# Mutating an antibody Fv against a GRIP1 PDZ domain

The Fv covered a surface of strand, loop and helix on a PDZ domain of rat glutamate receptor-interacting protein 1 (GRIP1). VH lay mainly over a loop and the adjoining helix, where aromatic and acidic side chains sat close together, while VL reached the neighbouring strands. All structures and binding effects reported here were computed, and none was measured.

Target sequence: LVEVAKTPGASLGVALTTSVCCNKQVIVIDKIKSASIADRCGALHVGDHILSIDGTSMEYCTLAEATQFLANTTDQVKLEILPHH

Starting Fv: VH: QVQLVQSGAEVKKPGASVKVSCKASGYTFTFKEMNWMRQAPGQGLEWMGWIFSFSGRAKYADKFQGRVTFTLDTSISTAYMELSRLRSDDTAVYYCARLPTRGSSFSYWGQGTLVTVSS VL: DVVMTQSPLSLPVTLGQPASISCRSSQSLVNYIGIIRLHWYLQKPGQSPQLLIYKASNRASGVPDRFSGSGSGTDFTLKISRVEAEDVGVYYCMQGLRQPGTFGQGTKLEIK

Predicted structure:
């Protein structure tokens, strides 16, 4: 579980993509923008699987929905992460 | 505390439609799923589908595809289930519920809405 | 869809005695990260179902420790170490691995 404090209105700096694992679509971190909140926090890495955002399982989300949800978070976001490797 | 409060019991004739409401409180309704189940008298639980509150995107069990529609009114944190072309074997208690997910360990159920279909 | 099969479907038990309910799935319920997506519910007479055990073996909040769950892959068991009168109801296993979620047929526990 990773908790990231977010300045209201500011982007976390994470781009997401999908990957296929065991015949299932999973949401993974594709890019972390340099000097972003995510980059500076040091707890998020490219290739990490996102299992949930603020208690919402990604198993219900399309990539577009997950991306919009991250964009809509305001002052804190709680991420459940499966580290890549 | 999380509560799911459903609309009251309904009696319908075959061929009619019914719309059951489910008002959520005690959690942030947006970006959450809502599941619908039913239980015929003396029978087990049957999953009907879910709706995702952010996008309104729904998934329906094959058995109900074409007869059931899930909708939302996010301004009042309420989900709706409408079942059309009712038959006597649609007599059941209908539930809205949050079910355990990969990332969560909780489950919350509405009190149930009895729908009786009689000729 | 994942088929969930419970046995027995009817379970008369003497107060204070143990009870055991089996649930078998048509495919493995372990996801790619090793989480078992099998849950148990109890529906007491006249009530909505309530979560009893989640992820095969974890008791939900407020559930007495006389309830335990175990199992792997496709075979799962719910045990009650000493049945009390308040345990009467129908027990369901439910899988959360594949959408749609599916339930077993239910096991009705009654006091002899």
């Amino acid at each position: 579980l990773v908790e990231v404090a977010k300045t209201p209105g500011a982007s976390l700096g994470v781009a997401l993509t999908t990957s296929v694992c065991c015949n299932k679509q999973v949401i993974v971190i594709d890019k972390i923008k340099s000097a972003s909140i995510a980059d500076r926090c040091g707890a998020l890495h490219v290739g990490d699987h996102i299992l949930s955002i603020d208690g919402t399982s990604m198993e219900y989300c399309t990539l577009a929905e997950a991306t919009q949800f991250l964009a809509n978070t305001t002052d804190q976001v709680k991420l459940e992460i499966l580290p890549h490797h | 505390q999380v509560q799911l409060v459903q609309s009251g019991a309904e009696v319908k004739k075959p061929g009619a439609s019914v719309k059951v409401s489910c008002k959520a409180s005690g959690y942030t309704f947006t970006f959450k799923e809502m599941n619908w189940m039913r239980q015929a008298p003396g029978q087990g639980l049957e999953w009907m589908g879910w709706i995702f509150s952010f996008s309104g995107r729904a998934k329906y069990a094959d058995k109900f595809q074409g007869r059931v529609t899930f909708t939302l009114d996010t301004s009042i944190s309420t989900a709706y289930m409408e079942l059309s072309r009712l038959r006597s074997d649609d007599t059941a208690v209908y539930y809205c519920a949050r079910l355990p997910t990969r990332g969560s360990s909780f489950s919350y159920w509405g009190q149930g809405t009895l729908v009786t279909v009689s000729s | 869809d994942v088929v969930m099969t419970q046995s027995p479907l009817s379970l008369p038990v003497t107060l204070g005695q143990p009870a055991s309910i089996s649930c078998r799935s048509s495919q493995s319920l372990v996801n790619y990260i090793g989480i078992i997506r099998l849950h148990w519910y109890l529906q007491k007479p006249g009530q909505s179902p309530q979560l009893l055990i989640y992820k095969a073996s974890n008791r939900a909040s407020g559930v007495p420790d006389r309830f335990s769950g175990s199992g792997s892959g496709t075979d799962f068991t719910l045990k009650i170490s000493r049945v009390e009168a308040e345990d009467v109801g129908v027990y369901y296993c439910m899988q959360g691995l594949r959408q749609p979620g599916t339930f077993g047929q239910g096991t009705k526990l009654e006091i002899k």

Numbering is sequential along each chain and follows no antibody scheme. Binder residues carry VH or VL, and unprefixed residues belong to the target. Each variant was made from and compared with the reference, the best design up to that point.

## Variant 1: VH R57->N and VL G96->R

Against the target, this form was predicted to perform worse than the starting Fv, which stayed the reference. In CDR-H2, VH R57 had formed a salt bridge with E65, hydrogen-bonded to the Y60 backbone and rested against T62. VL G96, in CDR-L3, had only grazed E59. The variant could not be placed reliably on the target. A short, neutral asparagine probably could not replace the arginine, but the two mutations were not separated.

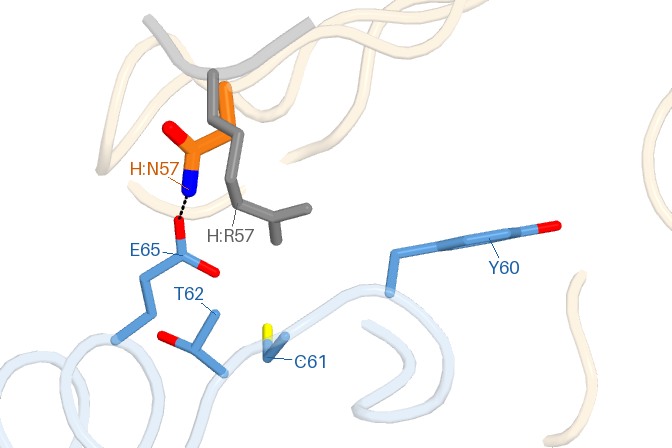
VH R57->N beside target Y60, T62 and E65, with the old side chain in gray, the new one in orange and target residues in blue. In every panel, a dashed line is a polar contact in that particular model; a bond that most other predictions lack is treated as absent in the text.

## Variant 2: VH N35->Y

The modelled interface after this mutation was plausibly less stable, and it was dropped. VH N35, in CDR-H1, had made only glancing contact with Y60. No dependable structure emerged for the tyrosine, so crowding by its much larger ring remained a guess.

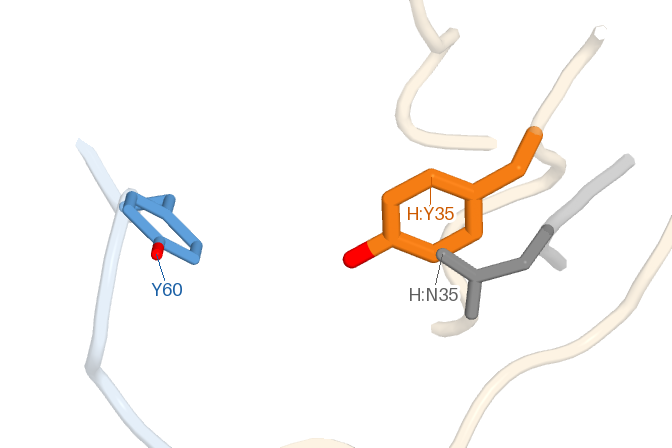
VH N35->Y near target Y60.

## Variant 3: VH W50->V

Of the two, the reference and this variant, the better predicted binder was the reference. VH W50, in CDR-H2, had packed against Y60. The variant's binding geometry was uncertain, but a small, branched valine presumably offered the target ring much less surface than tryptophan did.

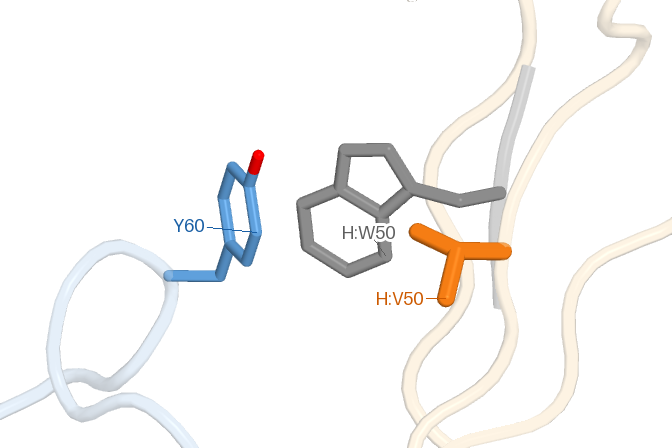
VH W50->V near target Y60.

## Variant 4: VH F31->R and VH G103->T

This pair seemed to help predicted binding and became the reference. In CDR-H1, VH R31 kept the backbone hydrogen bond to T56 and the packing against F69, gave up packing against T56, and added a salt bridge with D54. In CDR-H3, VH G103 had scarcely reached S57 and E80, whereas threonine settled against strand residues L51, S52 and E80.

Nearby, VH K32 and VH R102 gained hydrogen bonds to the backbones of G55 and L51, respectively. VH F54 shifted from E65 to F69, and VH T101 left S57. The new charge pair, the added strand coverage or both could have explained the gain.

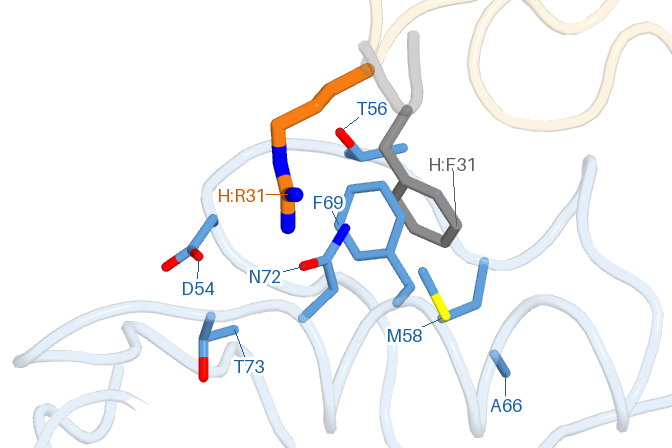
VH F31->R among target D54, T56, F69 and N72.

## Variant 5: VH S55->K and VH R57->S

This form was predicted to perform far worse than the reference and was discarded. Both CDR-H2 residues had engaged E65 on the helix, VH S55 through a hydrogen bond and VH R57 through its salt bridge. No trustworthy pose was found. The lysine preserved the loop's net charge, which suggested that the placement of polar groups mattered more than charge alone.

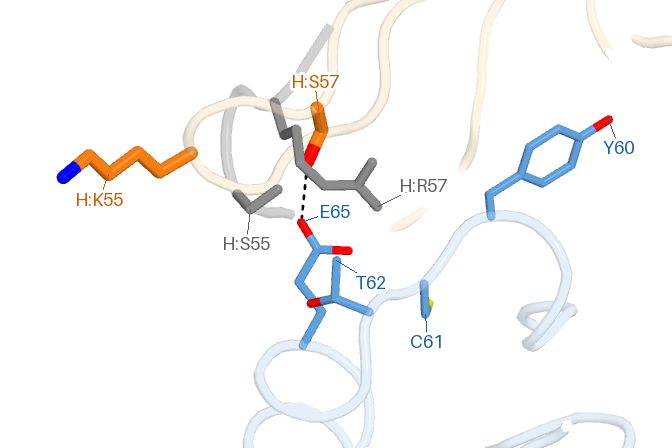
VH S55->K and VH R57->S beside target Y60, T62 and E65.

## Variant 6: VH R31->Q and VH W50->I

After these mutations the modelled interface was plausibly less stable, so the reference stood. Glutamine removed the charge that had paired with D54, and isoleucine removed the ring that had met Y60. The new contacts could not be established, though the earlier valine result made the loss of VH W50 a reasonable suspect.

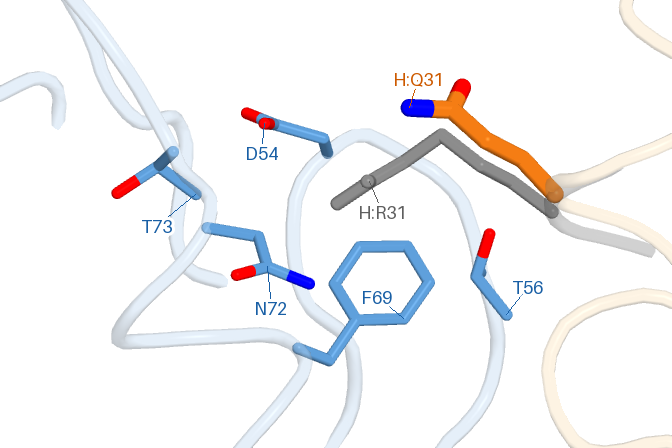
VH R31->Q near target D54, T56 and F69.

## Variant 7: VL R98->E and VL G101->L

Between the reference and this variant, the better predicted binder was the variant, and both CDR-L3 mutations were carried forward. VL R98 had held a positive charge close to K24, and glutamate turned that likely repulsion into a salt bridge. VL position 101 made no lasting target contact as either glycine or leucine, while VH R102 picked up packing against L51. Charge reversal was the simplest explanation, although an indirect contribution from the leucine could not be excluded.

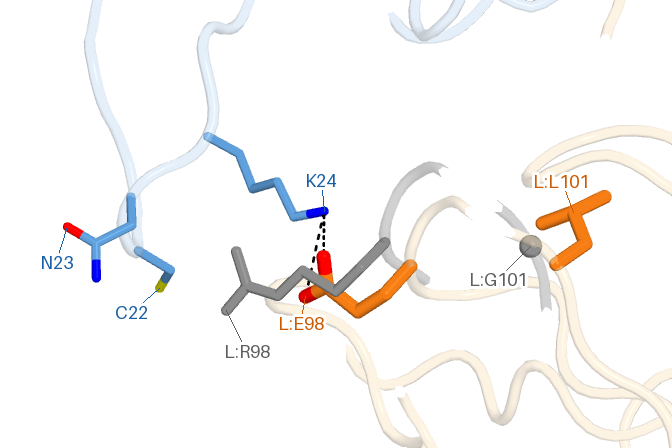
VL R98->E and VL G101->L with target C22, N23 and K24.

## Variant 8: VH R31->Y and VH W50->L

These mutations seemed to hurt predicted binding and were not kept. VH Y31 retained the T56 hydrogen bond and F69 packing, but lacked arginine's salt bridge with D54 and its hydrogen bonds to the F69 and N72 backbones. VH L50 lost steady contact with Y60. VH F52 and VL Q99 moved onto that ring as VH E33 left it, and VH K32 and VH F52 lost contacts with T56. Again, an aliphatic residue appeared a poor substitute for tryptophan, though its effect was not isolated here.

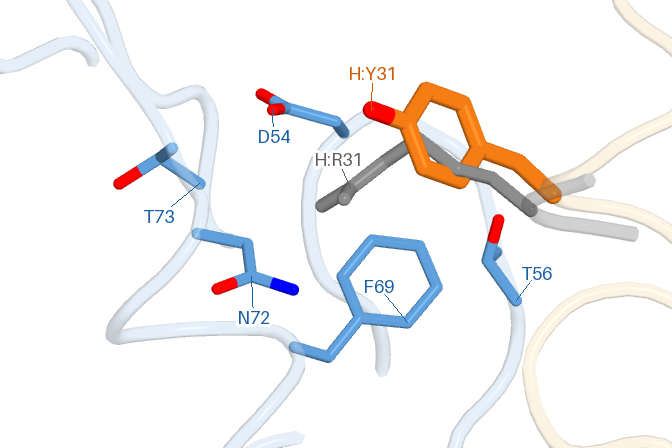
VH R31->Y near target D54, F69 and N72.

## Variant 9: VH W50->Y and VL Y32->F

Against the target, this form was computed to perform worse than the reference and was set aside. VH Y50 still lay against Y60. In CDR-L1, VL F32 still met C21, C22 and V26, but lost tyrosine's hydrogen bond and packing with H49. VH R102 also stopped packing against L51. The missing hydroxyl, the smaller ring at VH position 50 or both may have been responsible.

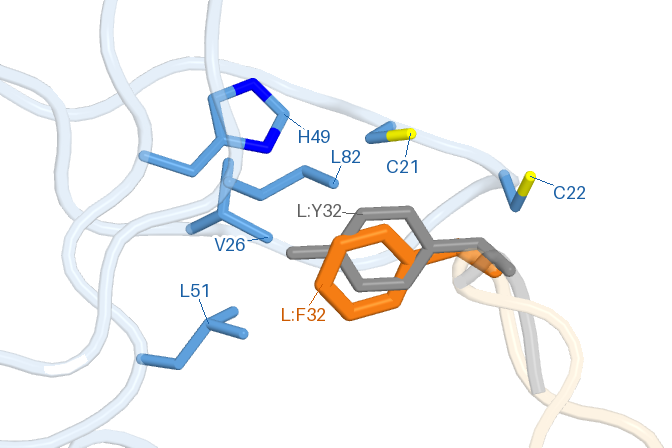
VL Y32->F among target C21, C22, V26 and H49.

## Variant 10: VH K32->Y

The modelled interface was plausibly as stable as before, and the reference was retained. VH K32, in CDR-H1, had hydrogen-bonded to T56 and the backbones of D54 and G55, all of which tyrosine merely brushed. The VH R31 bond to N72 and VH T101 packing against Y60 also disappeared. These hydrogen bonds apparently contributed little, perhaps because water could replace them.

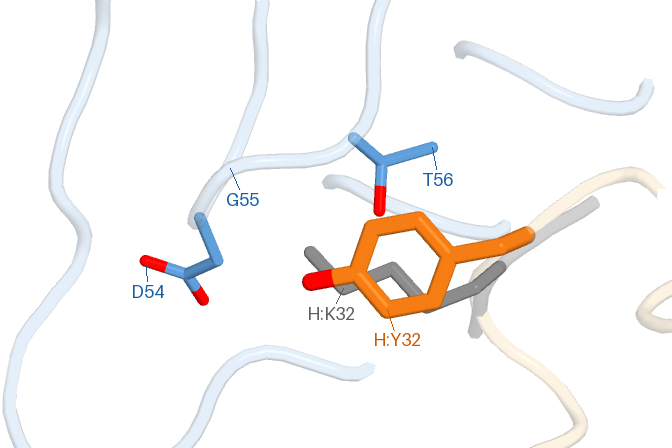
VH K32->Y beside target D54, G55 and T56.

## Variant 11: VH F54->Y and VL E98->D

Of the two designs, the reference was expected to bind better, and it stayed. In CDR-H2, VH Y54 kept the contacts with Q68 and F69 and added E65, while VL D98 still paired with K24. Elsewhere, VH R31 lost its bond to N72, VH K32 its bond to T56, and VH S55 its packing against E65. The contacts did not clearly explain the decline, since both mutated positions kept their partners.

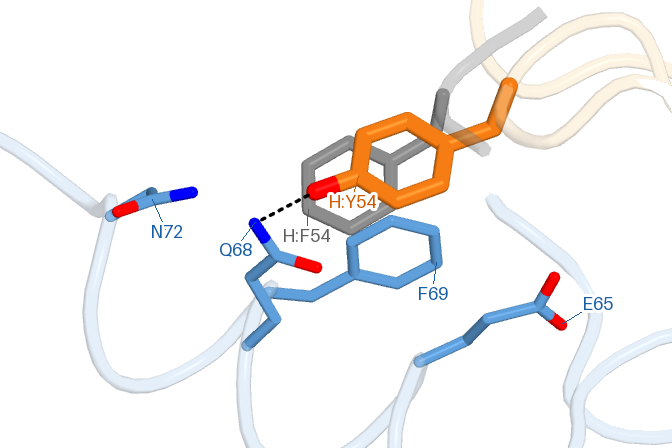
VH F54->Y beside target E65, Q68, F69 and N72.

## Variant 12: VH R31->I

This mutation seemed not to matter for predicted binding, so arginine remained. Isoleucine preserved the backbone hydrogen bond to T56 and the F69 packing, but lost the D54 salt bridge and the bonds to the F69 and N72 backbones. At Y60, VL Q99 replaced VH E33 and VH T101. The salt bridge thus looked dispensable, a caution against crediting it for the gain in variant 4.

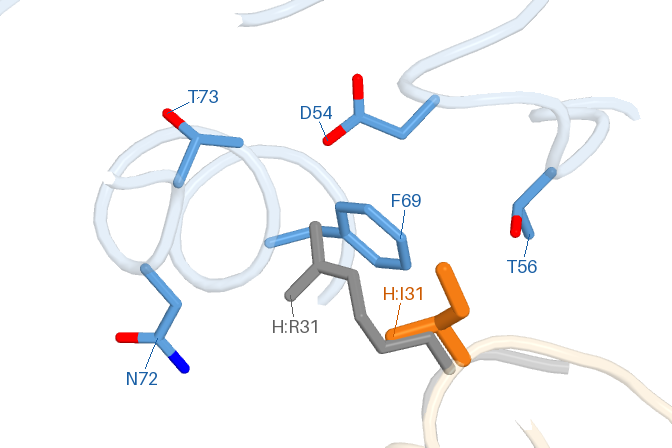
VH R31->I near target D54, T56 and F69.

## Variant 13: VL R37->I

This form was predicted to perform on a par with the reference and was not adopted. VL R37, in CDR-L1, had formed a salt bridge with E59, whereas isoleucine found no consistent partner. VL Q99 again replaced VH E33 and VH T101 at Y60. The charge pair may have barely repaid the cost of shedding water.

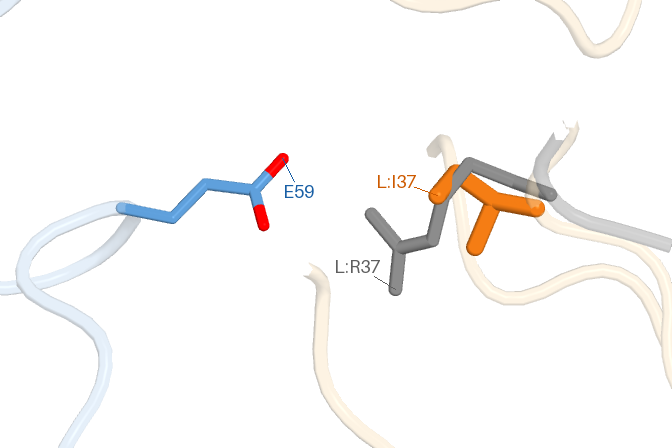
VL R37->I near target E59.

## Variant 14: VL Y32->N

With asparagine here, the modelled interface was plausibly less stable, and tyrosine was kept. VL N32 touched C21 and C22 and hydrogen-bonded to the C21 backbone, but no longer reached V26 or H49. Together with variant 9, this suggested that the site favored a ring that spanned the patch and brought a hydroxyl to H49.

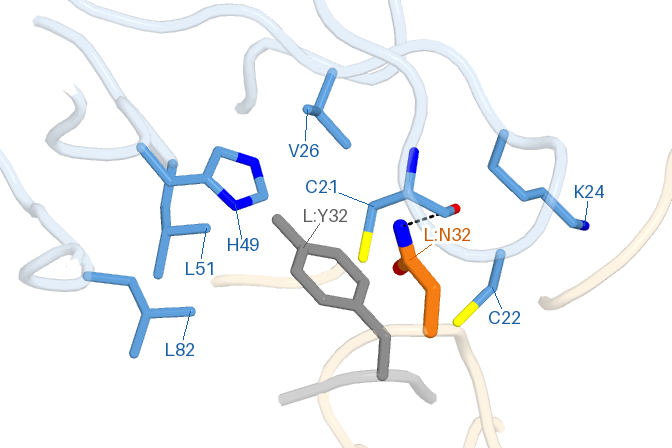
VL Y32->N among target C21, C22, V26 and H49.

## Variant 15: VH E33->F

Of the reference and this variant, the better predicted binder by a wide margin was the variant, which became the reference. In CDR-H1, VH E33 had rested against Y60, and phenylalanine covered both Y60 and C61. Replacing a carboxylate with a nonpolar ring probably improved packing and avoided burying a charge. The gain came despite lost hydrogen bonds from VH K32 to T56 and from the VH R102 backbone to E59. VL Q99 also replaced VH T101 at Y60, but that shift had occurred without benefit in variants 12 and 13.

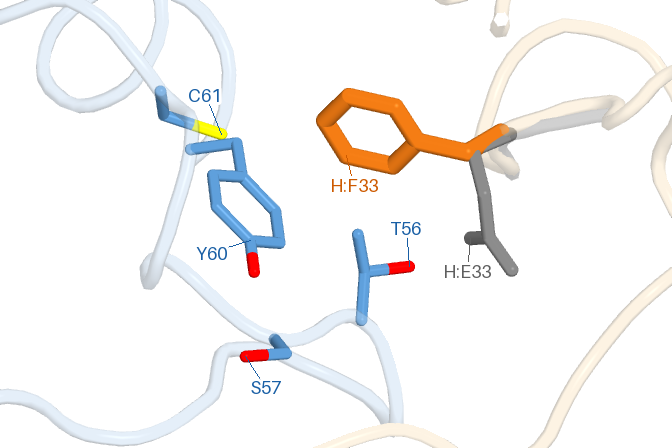
VH E33->F beside target T56, S57, Y60 and C61.

## The design with VH F31->R, E33->F and G103->T, and VL R98->E and G101->L

The best design overall was variant 15, which also carried the mutations of variants 4 and 7. It was predicted to bind far better than the starting Fv, and its interface was modelled with moderate confidence.

Final Fv: VH: QVQLVQSGAEVKKPGASVKVSCKASGYTFTRKFMNWMRQAPGQGLEWMGWIFSFSGRAKYADKFQGRVTFTLDTSISTAYMELSRLRSDDTAVYYCARLPTRTSSFSYWGQGTLVTVSS VL: DVVMTQSPLSLPVTLGQPASISCRSSQSLVNYIGIIRLHWYLQKPGQSPQLLIYKASNRASGVPDRFSGSGSGTDFTLKISRVEAEDVGVYYCMQGLEQPLTFGQGTKLEIK

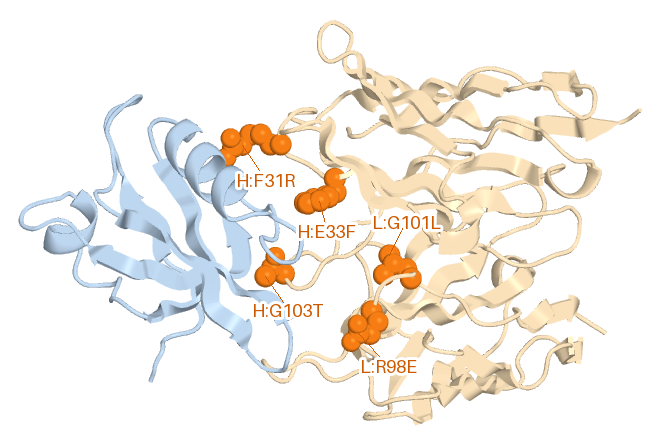
The whole final complex, with the target in pale blue, the binder in pale orange and side chains that differ from the start as orange spheres.

## What the predictions favored on this target

The predictions favored large aromatic side chains around target Y60, namely VH F33 and VH W50, and tyrosine at VL position 32 against V26 and H49. Single mutations supported each of these choices. Paired mutations gave less direct support for VH S55 and VH R57 facing E65, VH T103 against the strands, and VL E98 opposite K24.

VH position 31 accepted either arginine or isoleucine, both of which packed against F69, and VH K32 and VL R37 each tolerated the one replacement tried. The predictions argued against shrinking VH W50 or VL Y32, placing tyrosine at VH position 35, or leaving glutamate at VH position 33. More tentatively, they disfavored removing the partners of E65 or setting a positive charge beside K24.